Biochemist: This site on a DUF4402 domain-containing protein from Flavobacteriaceae is mostly strands, with greasy side chains beside amides and hydroxyls. How does a 67-residue minibinder cover the former without leaving the latter short of hydrogen bonds?

The target is: MRHLPKLTIILVLMIYSGRLQAQASQVYFTLESTNVSFSGQSLNIASAIVLQGSGLRWTQENDGTVNITDFQVTGTSGEWDQASFMGALTHTIAMDGDHLGTFVLEGTTNGVTAILSVDVDGAVAHYTFSINSINFQQ

The starting binder is: EEGFHVRSLEDALERLRRARDAIPPDDQDARAAQAMIEAGEQMTEEQFRKLPNLAFNLRVIADRHGQ

Computed backbone of the complex, before any changes:
Amino acid sequence: MRHLPKLTIILVLMIYSGRLQAQASQVYFTLESTNVSFSGQSLNIASAIVLQGSGLRWTQENDGTVNITDFQVTGTSGEWDQASFMGALTHTIAMDGDHLGTFVLEGTTNGVTAILSVDVDGAVAHYTFSINSINFQQ
Amino acid sequence: EEGFHVRSLEDALERLRRARDAIPPDDQDARAAQAMIEAGEQMTEEQFRKLPNLAFNLRVIADRHGQ
């Protein structure tokens, strides 16, 4: 009985660490797009979207000016085939520890599409990307 | 900071309206500008600044059309 609290703490840490390890094994890639659609209207502004572990980074550049937004991936569901870039993954995303929305990656024989959906204090935005380049990083 | 907050959104929308009015109505960029104006008009400056990359996208559209 005297050792149960220590064993319980160690077991909880091991289970917690294992759960974090499983989530961190998410697909790693760099996505590129020449357009982003907002409210159904396409904007010819290039984007790079990098998913590494639990980090999702959206970078845009125009005439040497760069804008960067970082999200934290808090969960992933769905299936993805890395060899063919086909399937669908839904990532729940957060910013500053608060749930923000989702990042959905979809791959079909017609190509790869991404959708970033966010709700900031009641302001809802959907950003759609036609992905024209995808590279895996290890 | 609140002064920059108000000036930033108000300035972006005013520039974007001028850009929209200068773009031929059958141009895709005119529809995009209008959609972004409507979105910005429904937001506070804080929401506008916190939505990922939105301020940047609006600035690019306005700058591209000389506004």

Structural biologist: Every structure and binding outcome here is computed, and none is measured. Each step is compared with the baseline, the best design so far. Mutated residues belong to the binder, and the partners they touch belong to the target.

Biochemist: Take isoleucine in place of Leu54, which rests on Phe38 from helix 4. Is the predicted binding worse?

Structural biologist: No, it is about the same, so leucine stays. Isoleucine also reaches Phe38, suggesting that either shape serves.

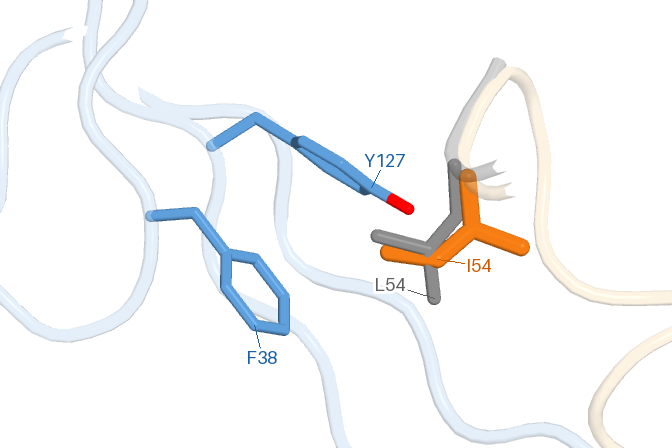
Isoleucine in place of Leu54 near target Phe38 and Tyr127, with the old side chain gray, the new one orange and target residues blue. The close-ups each come from a single predicted structure, whose polar contacts are dashed; a bond that most other predictions lack is treated as absent in the text.

Biochemist: Next come serine in place of Arg31, tryptophan in place of Ala32, and tyrosines in place of Phe56 and Arg64. In helix 2, Arg31 touches Gln41 and Ala32 grazes Gln41 through Leu43. In helix 4, Phe56 covers Gln60, Glu61, Asn62, Thr65 and Asn67, and Arg64 hydrogen-bonds to Asn44's backbone. Does the binder stick better?

Structural biologist: No, predicted binding is far worse. Trp32 reaches Phe38 and Tyr56 gains hydrogen bonds, but Tyr64 holds nothing steadily and binder residues 51 to 53 lose contacts. No single mutation can be blamed.

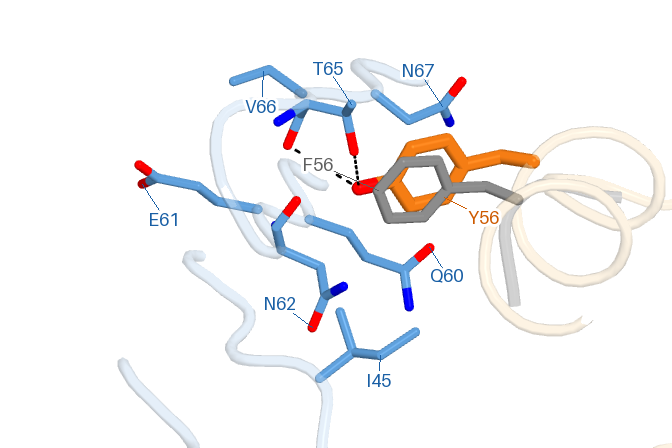
Tyrosine in place of Phe56, near target Gln60, Asn62, Thr65 and Asn67.

Biochemist: Loop residue Pro52 nestles against Trp58, Thr69, Phe71, Val118 and Tyr127, its backbone hydrogen-bonded to Tyr127. Would phenylalanine in its place be a step backward?

Structural biologist: Yes, modelled binding worsens. Phenylalanine reaches Met95 but gives up Val118 and Tyr127. Proline's compact ring probably sets the loop's shape.

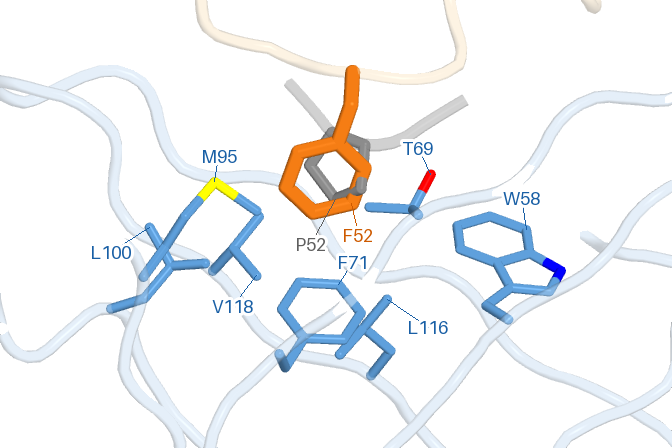
Phenylalanine in place of Pro52, near target Trp58, Phe71 and Met95.

Biochemist: Lys50, in helix 3, leans on Val120. Is glutamate in its place harmful or helpful?

Structural biologist: Neither, by the prediction, so lysine stays. Glutamate still meets Val120, suggesting that the sign of the charge matters little here.

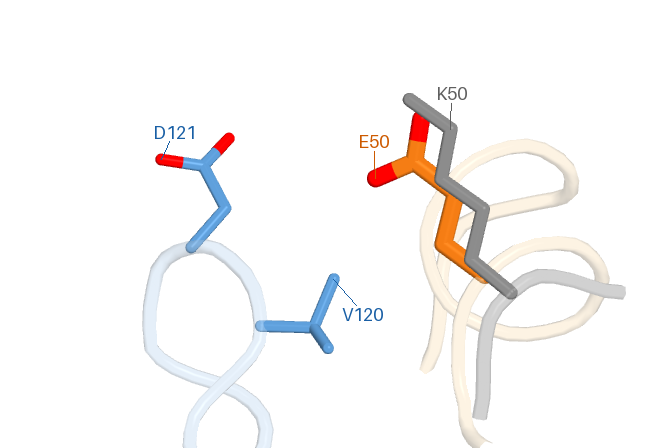
Glutamate in place of Lys50, near target Val120 and Asp121.

Biochemist: Does leucine in place of Phe56, the ring over the polar patch around Gln60, at least match the baseline?

Structural biologist: No, it is predicted to fall far short. No reliable bound arrangement emerges, so I can only suspect that the broad, flat ring is needed.

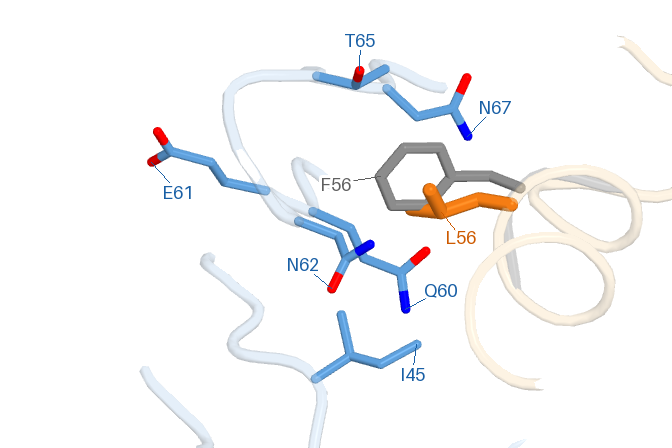
Leucine in place of Phe56, near target Gln60, Thr65 and Asn67.

Biochemist: Consider glycine in place of Ala39, tryptophan in place of Met43, alanine in place of Gln47 and aspartate in place of Leu51. Ala39 touches Phe38, Met43 has no steady partner, Gln47 meets Ala123 and Asp121's backbone, and Leu51 touches Val120. Is this a worse binder?

Structural biologist: Yes, far worse in the prediction. Trp43 finds Ala123 and Ala125, and Asp51 bonds to Tyr127, but Gly39 scarcely reaches Phe38, and the binder's Pro52 leaves Trp58, Thr69 and Phe71. Together the mutations may unseat the loop.

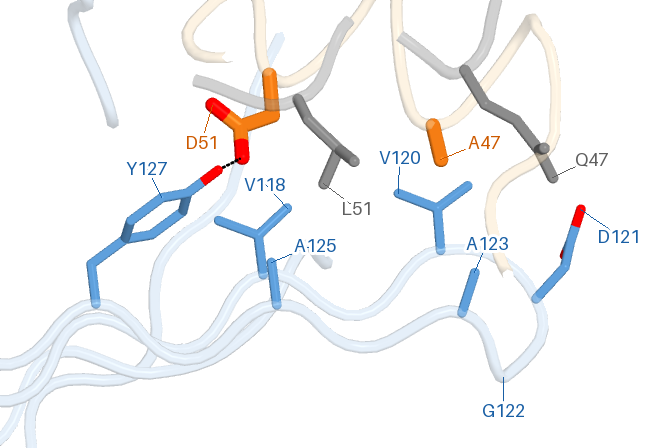
Aspartate in place of Leu51 and alanine in place of Gln47, near target Val118, Val120 and Tyr127.

Biochemist: Does methionine in place of Pro52, against Trp58, Phe71 and Tyr127, improve the grip?

Structural biologist: No, computed binding is worse. Methionine finds no lasting contact, so greasiness alone seems insufficient.

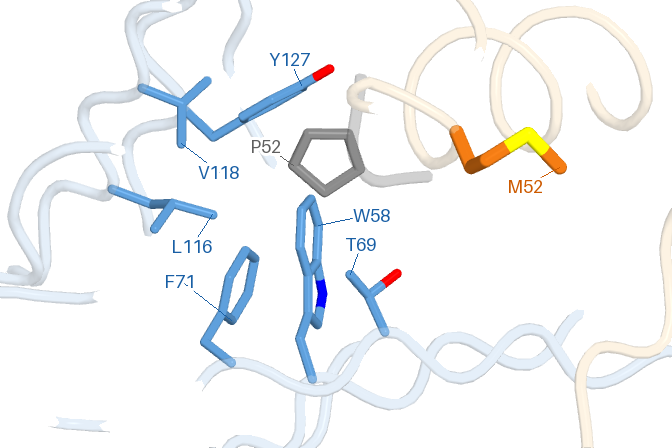
Methionine in place of Pro52, near target Trp58, Phe71 and Tyr127.

Biochemist: Would arginine in place of Phe56, over Gln60 and its polar neighbours, be a setback?

Structural biologist: Yes, a large one in the prediction. Arginine bonds to Thr65's backbone and touches Asn67, but loses Gln60 through Asn62. A hydrogen bond apparently cannot replace the ring's coverage.

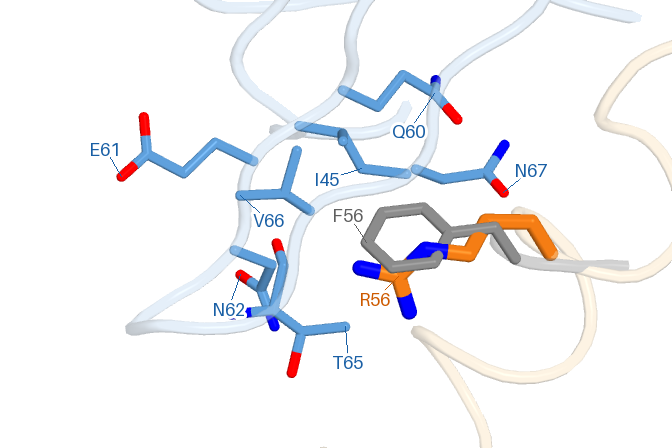
Arginine in place of Phe56, near target Gln60, Thr65 and Asn67.

Biochemist: Gln28, in helix 2, hydrogen-bonds to Ser42's backbone. Does methionine in its place hurt or help?

Structural biologist: It is predicted to help, and it joins the baseline. Methionine lies along Ser42, Leu43 and Asn44, while the binder's Ala35 gains Gln41 and its Arg64 bonds to Asn62. Broader packing may outweigh a hydrogen bond for which water competes.

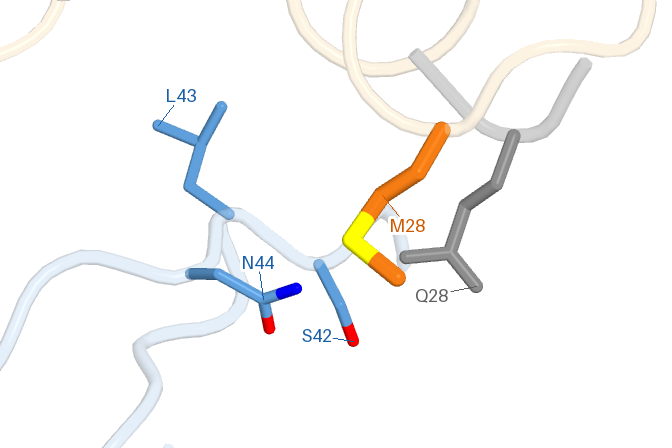
Methionine in place of Gln28, near target Ser42, Leu43 and Asn44.

Biochemist: Pro52 now touches Trp58, Phe71 and Val118 and still bonds to Tyr127. Does isoleucine in its place measure up to this baseline?

Structural biologist: No, predicted binding falls far below it, with no trustworthy placement on the target. Branching close to the backbone may distort the loop.

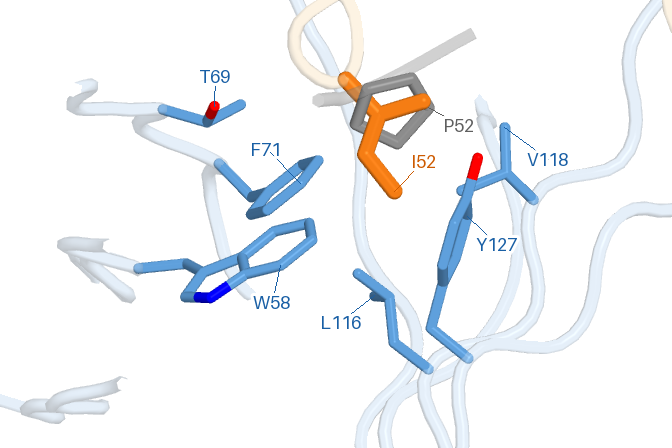
Isoleucine in place of Pro52, near target Trp58, Phe71 and Val118.

Biochemist: With Met28 in the binder, is binding worse with leucine in place of Phe56, which covers Gln60, Thr65 and Asn67?

Structural biologist: Yes, it is again predicted to be far worse, without a dependable complex. Met28 apparently cannot compensate for the missing ring.

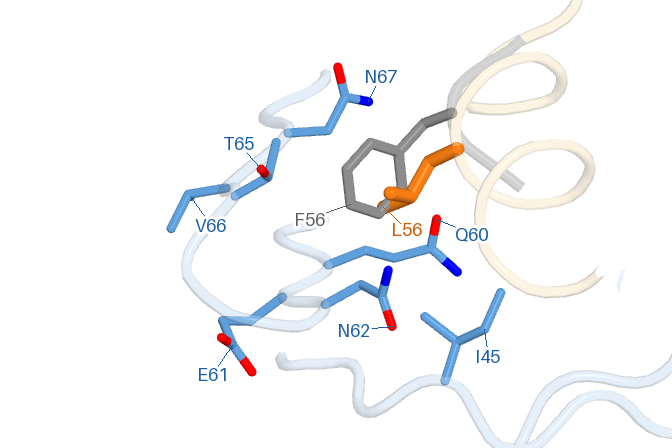
Leucine in place of Phe56, near target Gln60, Thr65 and Asn67.

Biochemist: Asn57, in helix 4, touches Leu43 and Ile45 and hydrogen-bonds to Gln60. Does histidine in its place make the binder stick better?

Structural biologist: Yes, modelled binding improves, and His57 is carried forward. It keeps Leu43 and the Gln60 bond while reaching Trp58 and Tyr127. A polar aromatic ring plausibly suits this border between greasy and polar surfaces.

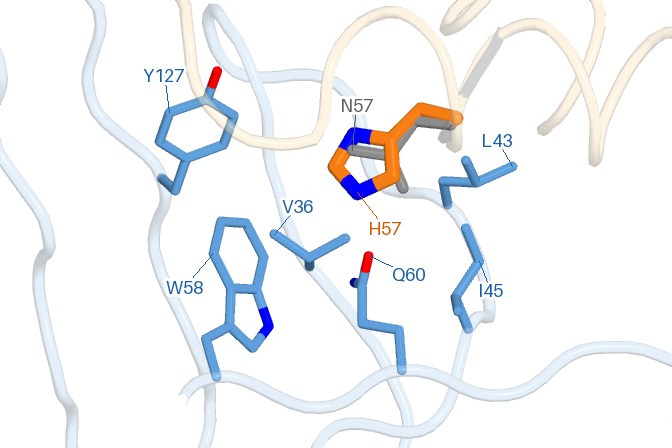
Histidine in place of Asn57, near target Leu43, Trp58, Gln60 and Tyr127.

Biochemist: Would phenylalanine in place of Met36, which meets Phe38 from helix 2, be a step backward?

Structural biologist: No, the prediction is more like standing still, and methionine stays. The ring meets the same Phe38 while the binder's Leu54 loses it, perhaps an even trade.

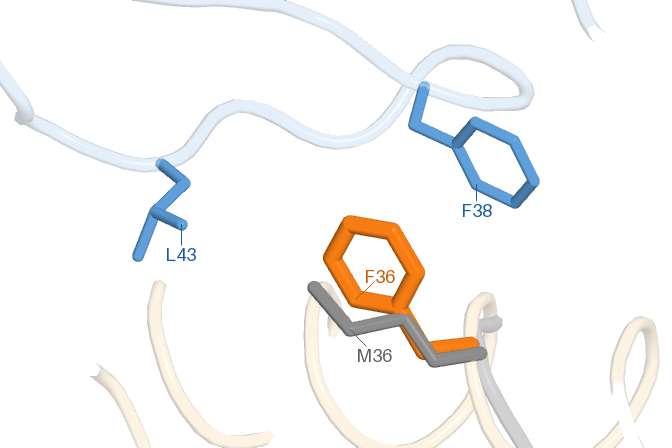
Phenylalanine in place of Met36, near target Phe38 and Leu43.

Biochemist: In the same helix, Ala35 sits against Gln41. Is aspartate in its place harmful or helpful?

Structural biologist: Very harmful, by the prediction. Aspartate hydrogen-bonds to Gln41, but the binder's Arg31 loses its own bond there, and its Met28 leaves Ser42 and Asn44. A larger, charged group probably disturbs a close fit.

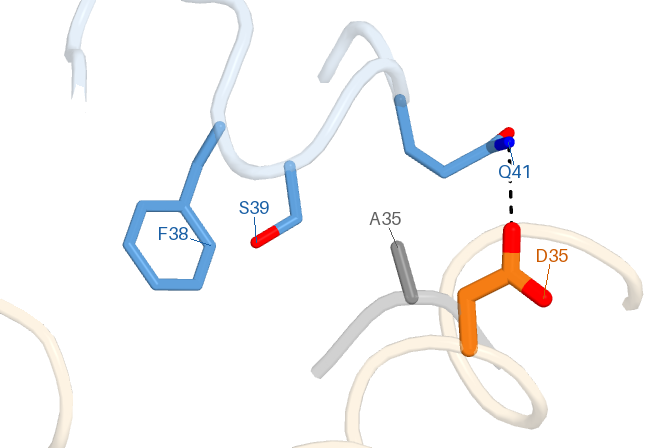
Aspartate in place of Ala35, near target Phe38, Ser39 and Gln41.

Biochemist: Loop residue Asn53 touches Trp58 and hydrogen-bonds to Gln60, Asn67 and Thr69. Does proline in its place clear the baseline's bar?

Structural biologist: No, it is expected to fall short. Proline touches Trp58 and Tyr127, but its side chain cannot make those hydrogen bonds, which likely explains the loss.

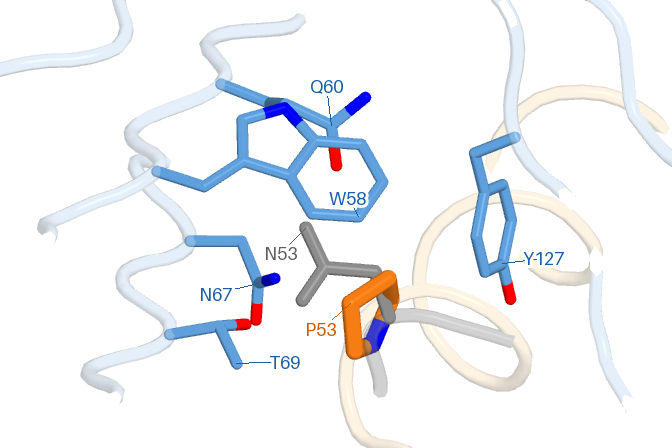
Proline in place of Asn53, near target Trp58, Gln60, Asn67 and Thr69.

Biochemist: Now take phenylalanine in place of Ala12, glycine in place of Ala30, alanine in place of Met43 and aspartate in place of Asn53. Only Asn53, with that polar network, has steady target partners. Is this a worse binder?

Structural biologist: No, it is predicted to bind better, and all four enter the baseline. Asp53 keeps the same partners, and the others remain without any. A carboxylate might accept stronger hydrogen bonds, but the contacts neither explain the gain nor single out a mutation.

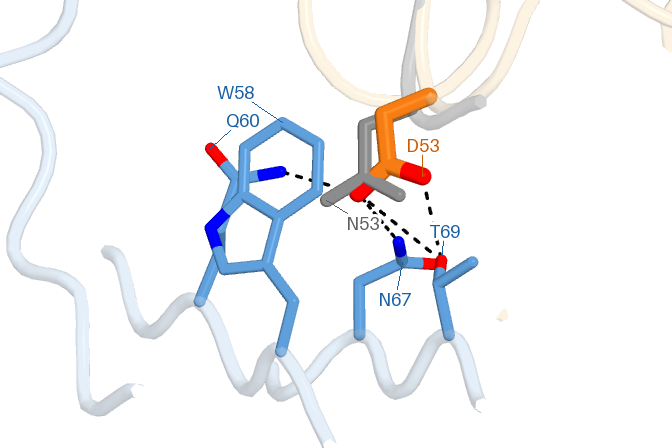
Aspartate in place of Asn53, near target Trp58, Gln60, Asn67 and Thr69.

Biochemist: What about phenylalanine in place of Arg31, arginine in place of Phe56, and leucines in place of Ala32 and Ile61? Arg31 and Ala32 touch Gln41, Ala32 and Ile61 touch Leu43, and Phe56 covers its polar patch. Does binding improve?

Structural biologist: No, predicted binding is far worse, and the binder cannot be placed with confidence. Arg56 is a suspect, given its effect alone, but the others may contribute.

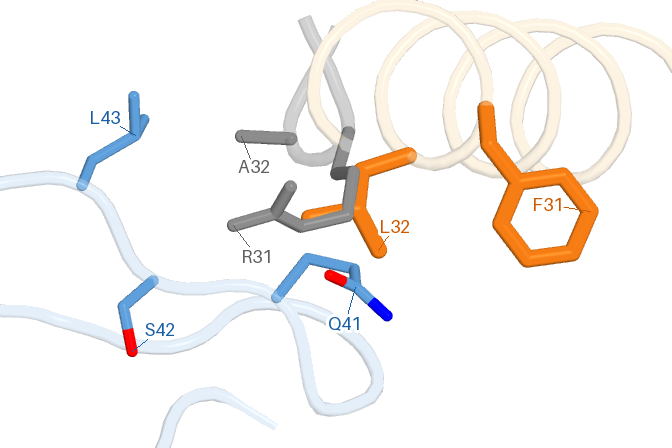
Leucine in place of Ala32 and phenylalanine in place of Arg31, overlaid on the earlier design's pose near target Gln41, Ser42 and Leu43.

Biochemist: Consider lysine in place of Glu1, alanine in place of Gln47, arginine in place of Lys50 and glutamine in place of Pro52. Glu1 has no steady partner, Gln47 bonds to the backbone of Val120 and Asp121, Lys50 touches Val120, and Pro52 meets Phe71, Val118 and Tyr127. Is that a step backward?

Structural biologist: Yes, computed binding worsens greatly, leaving no reliable interface to inspect. Losing proline is a plausible cause, though this step does not isolate it.

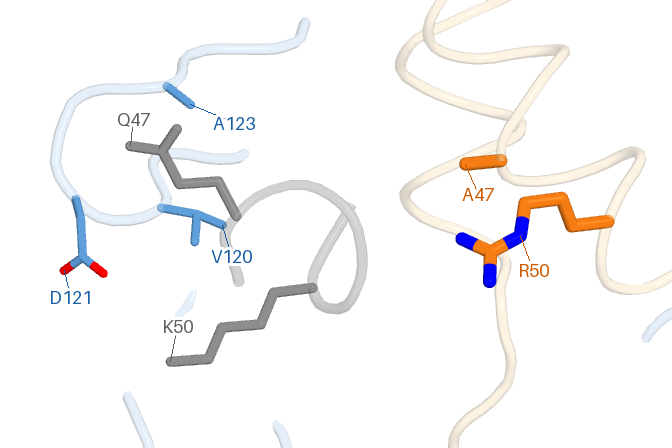
Alanine in place of Gln47 and arginine in place of Lys50, overlaid on the earlier design's pose near target Val120, Asp121 and Ala123.

Biochemist: Which design comes out best overall?

Structural biologist: The one carrying Phe12, Met28, Gly30, Ala43, Asp53 and His57, which is predicted to bind far better than the start. Its sequence is: EEGFHVRSLEDFLERLRRARDAIPPDDMDGRAAQAMIEAGEQATEEQFRKLPDLAFHLRVIADRHGQ

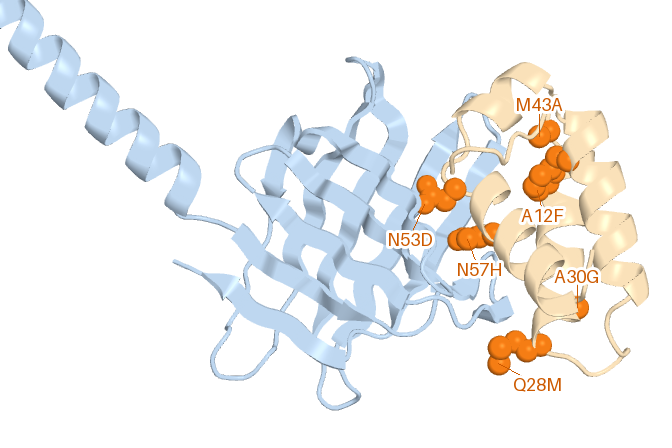
The whole final complex, with the target pale blue, the binder pale orange and side chains that differ from the start as orange spheres.

Biochemist: So what does this target want from a binder?

Structural biologist: At the centre, the predictions favor proline at binder position 52 against the target's aromatic cluster, and phenylalanine at 56 over Gln60, Thr65 and Asn67. Position 53 suits a short hydrogen-bonding side chain, aspartate or asparagine, and 57 suits histidine, which combines packing with a bond to Gln60.

Along helix 2, they favor methionine at 28 near the target's Ser42, and a small, uncharged residue at 35. Hydrophobic residues at 36 and 54 cover the target's Phe38 with some freedom of shape, and 50 tolerates either charge.

They argue against replacing the binder's Pro52 or Phe56, or putting proline at 53 or aspartate at 35. A new hydrogen bond seems a poor bargain when it costs the packing around it.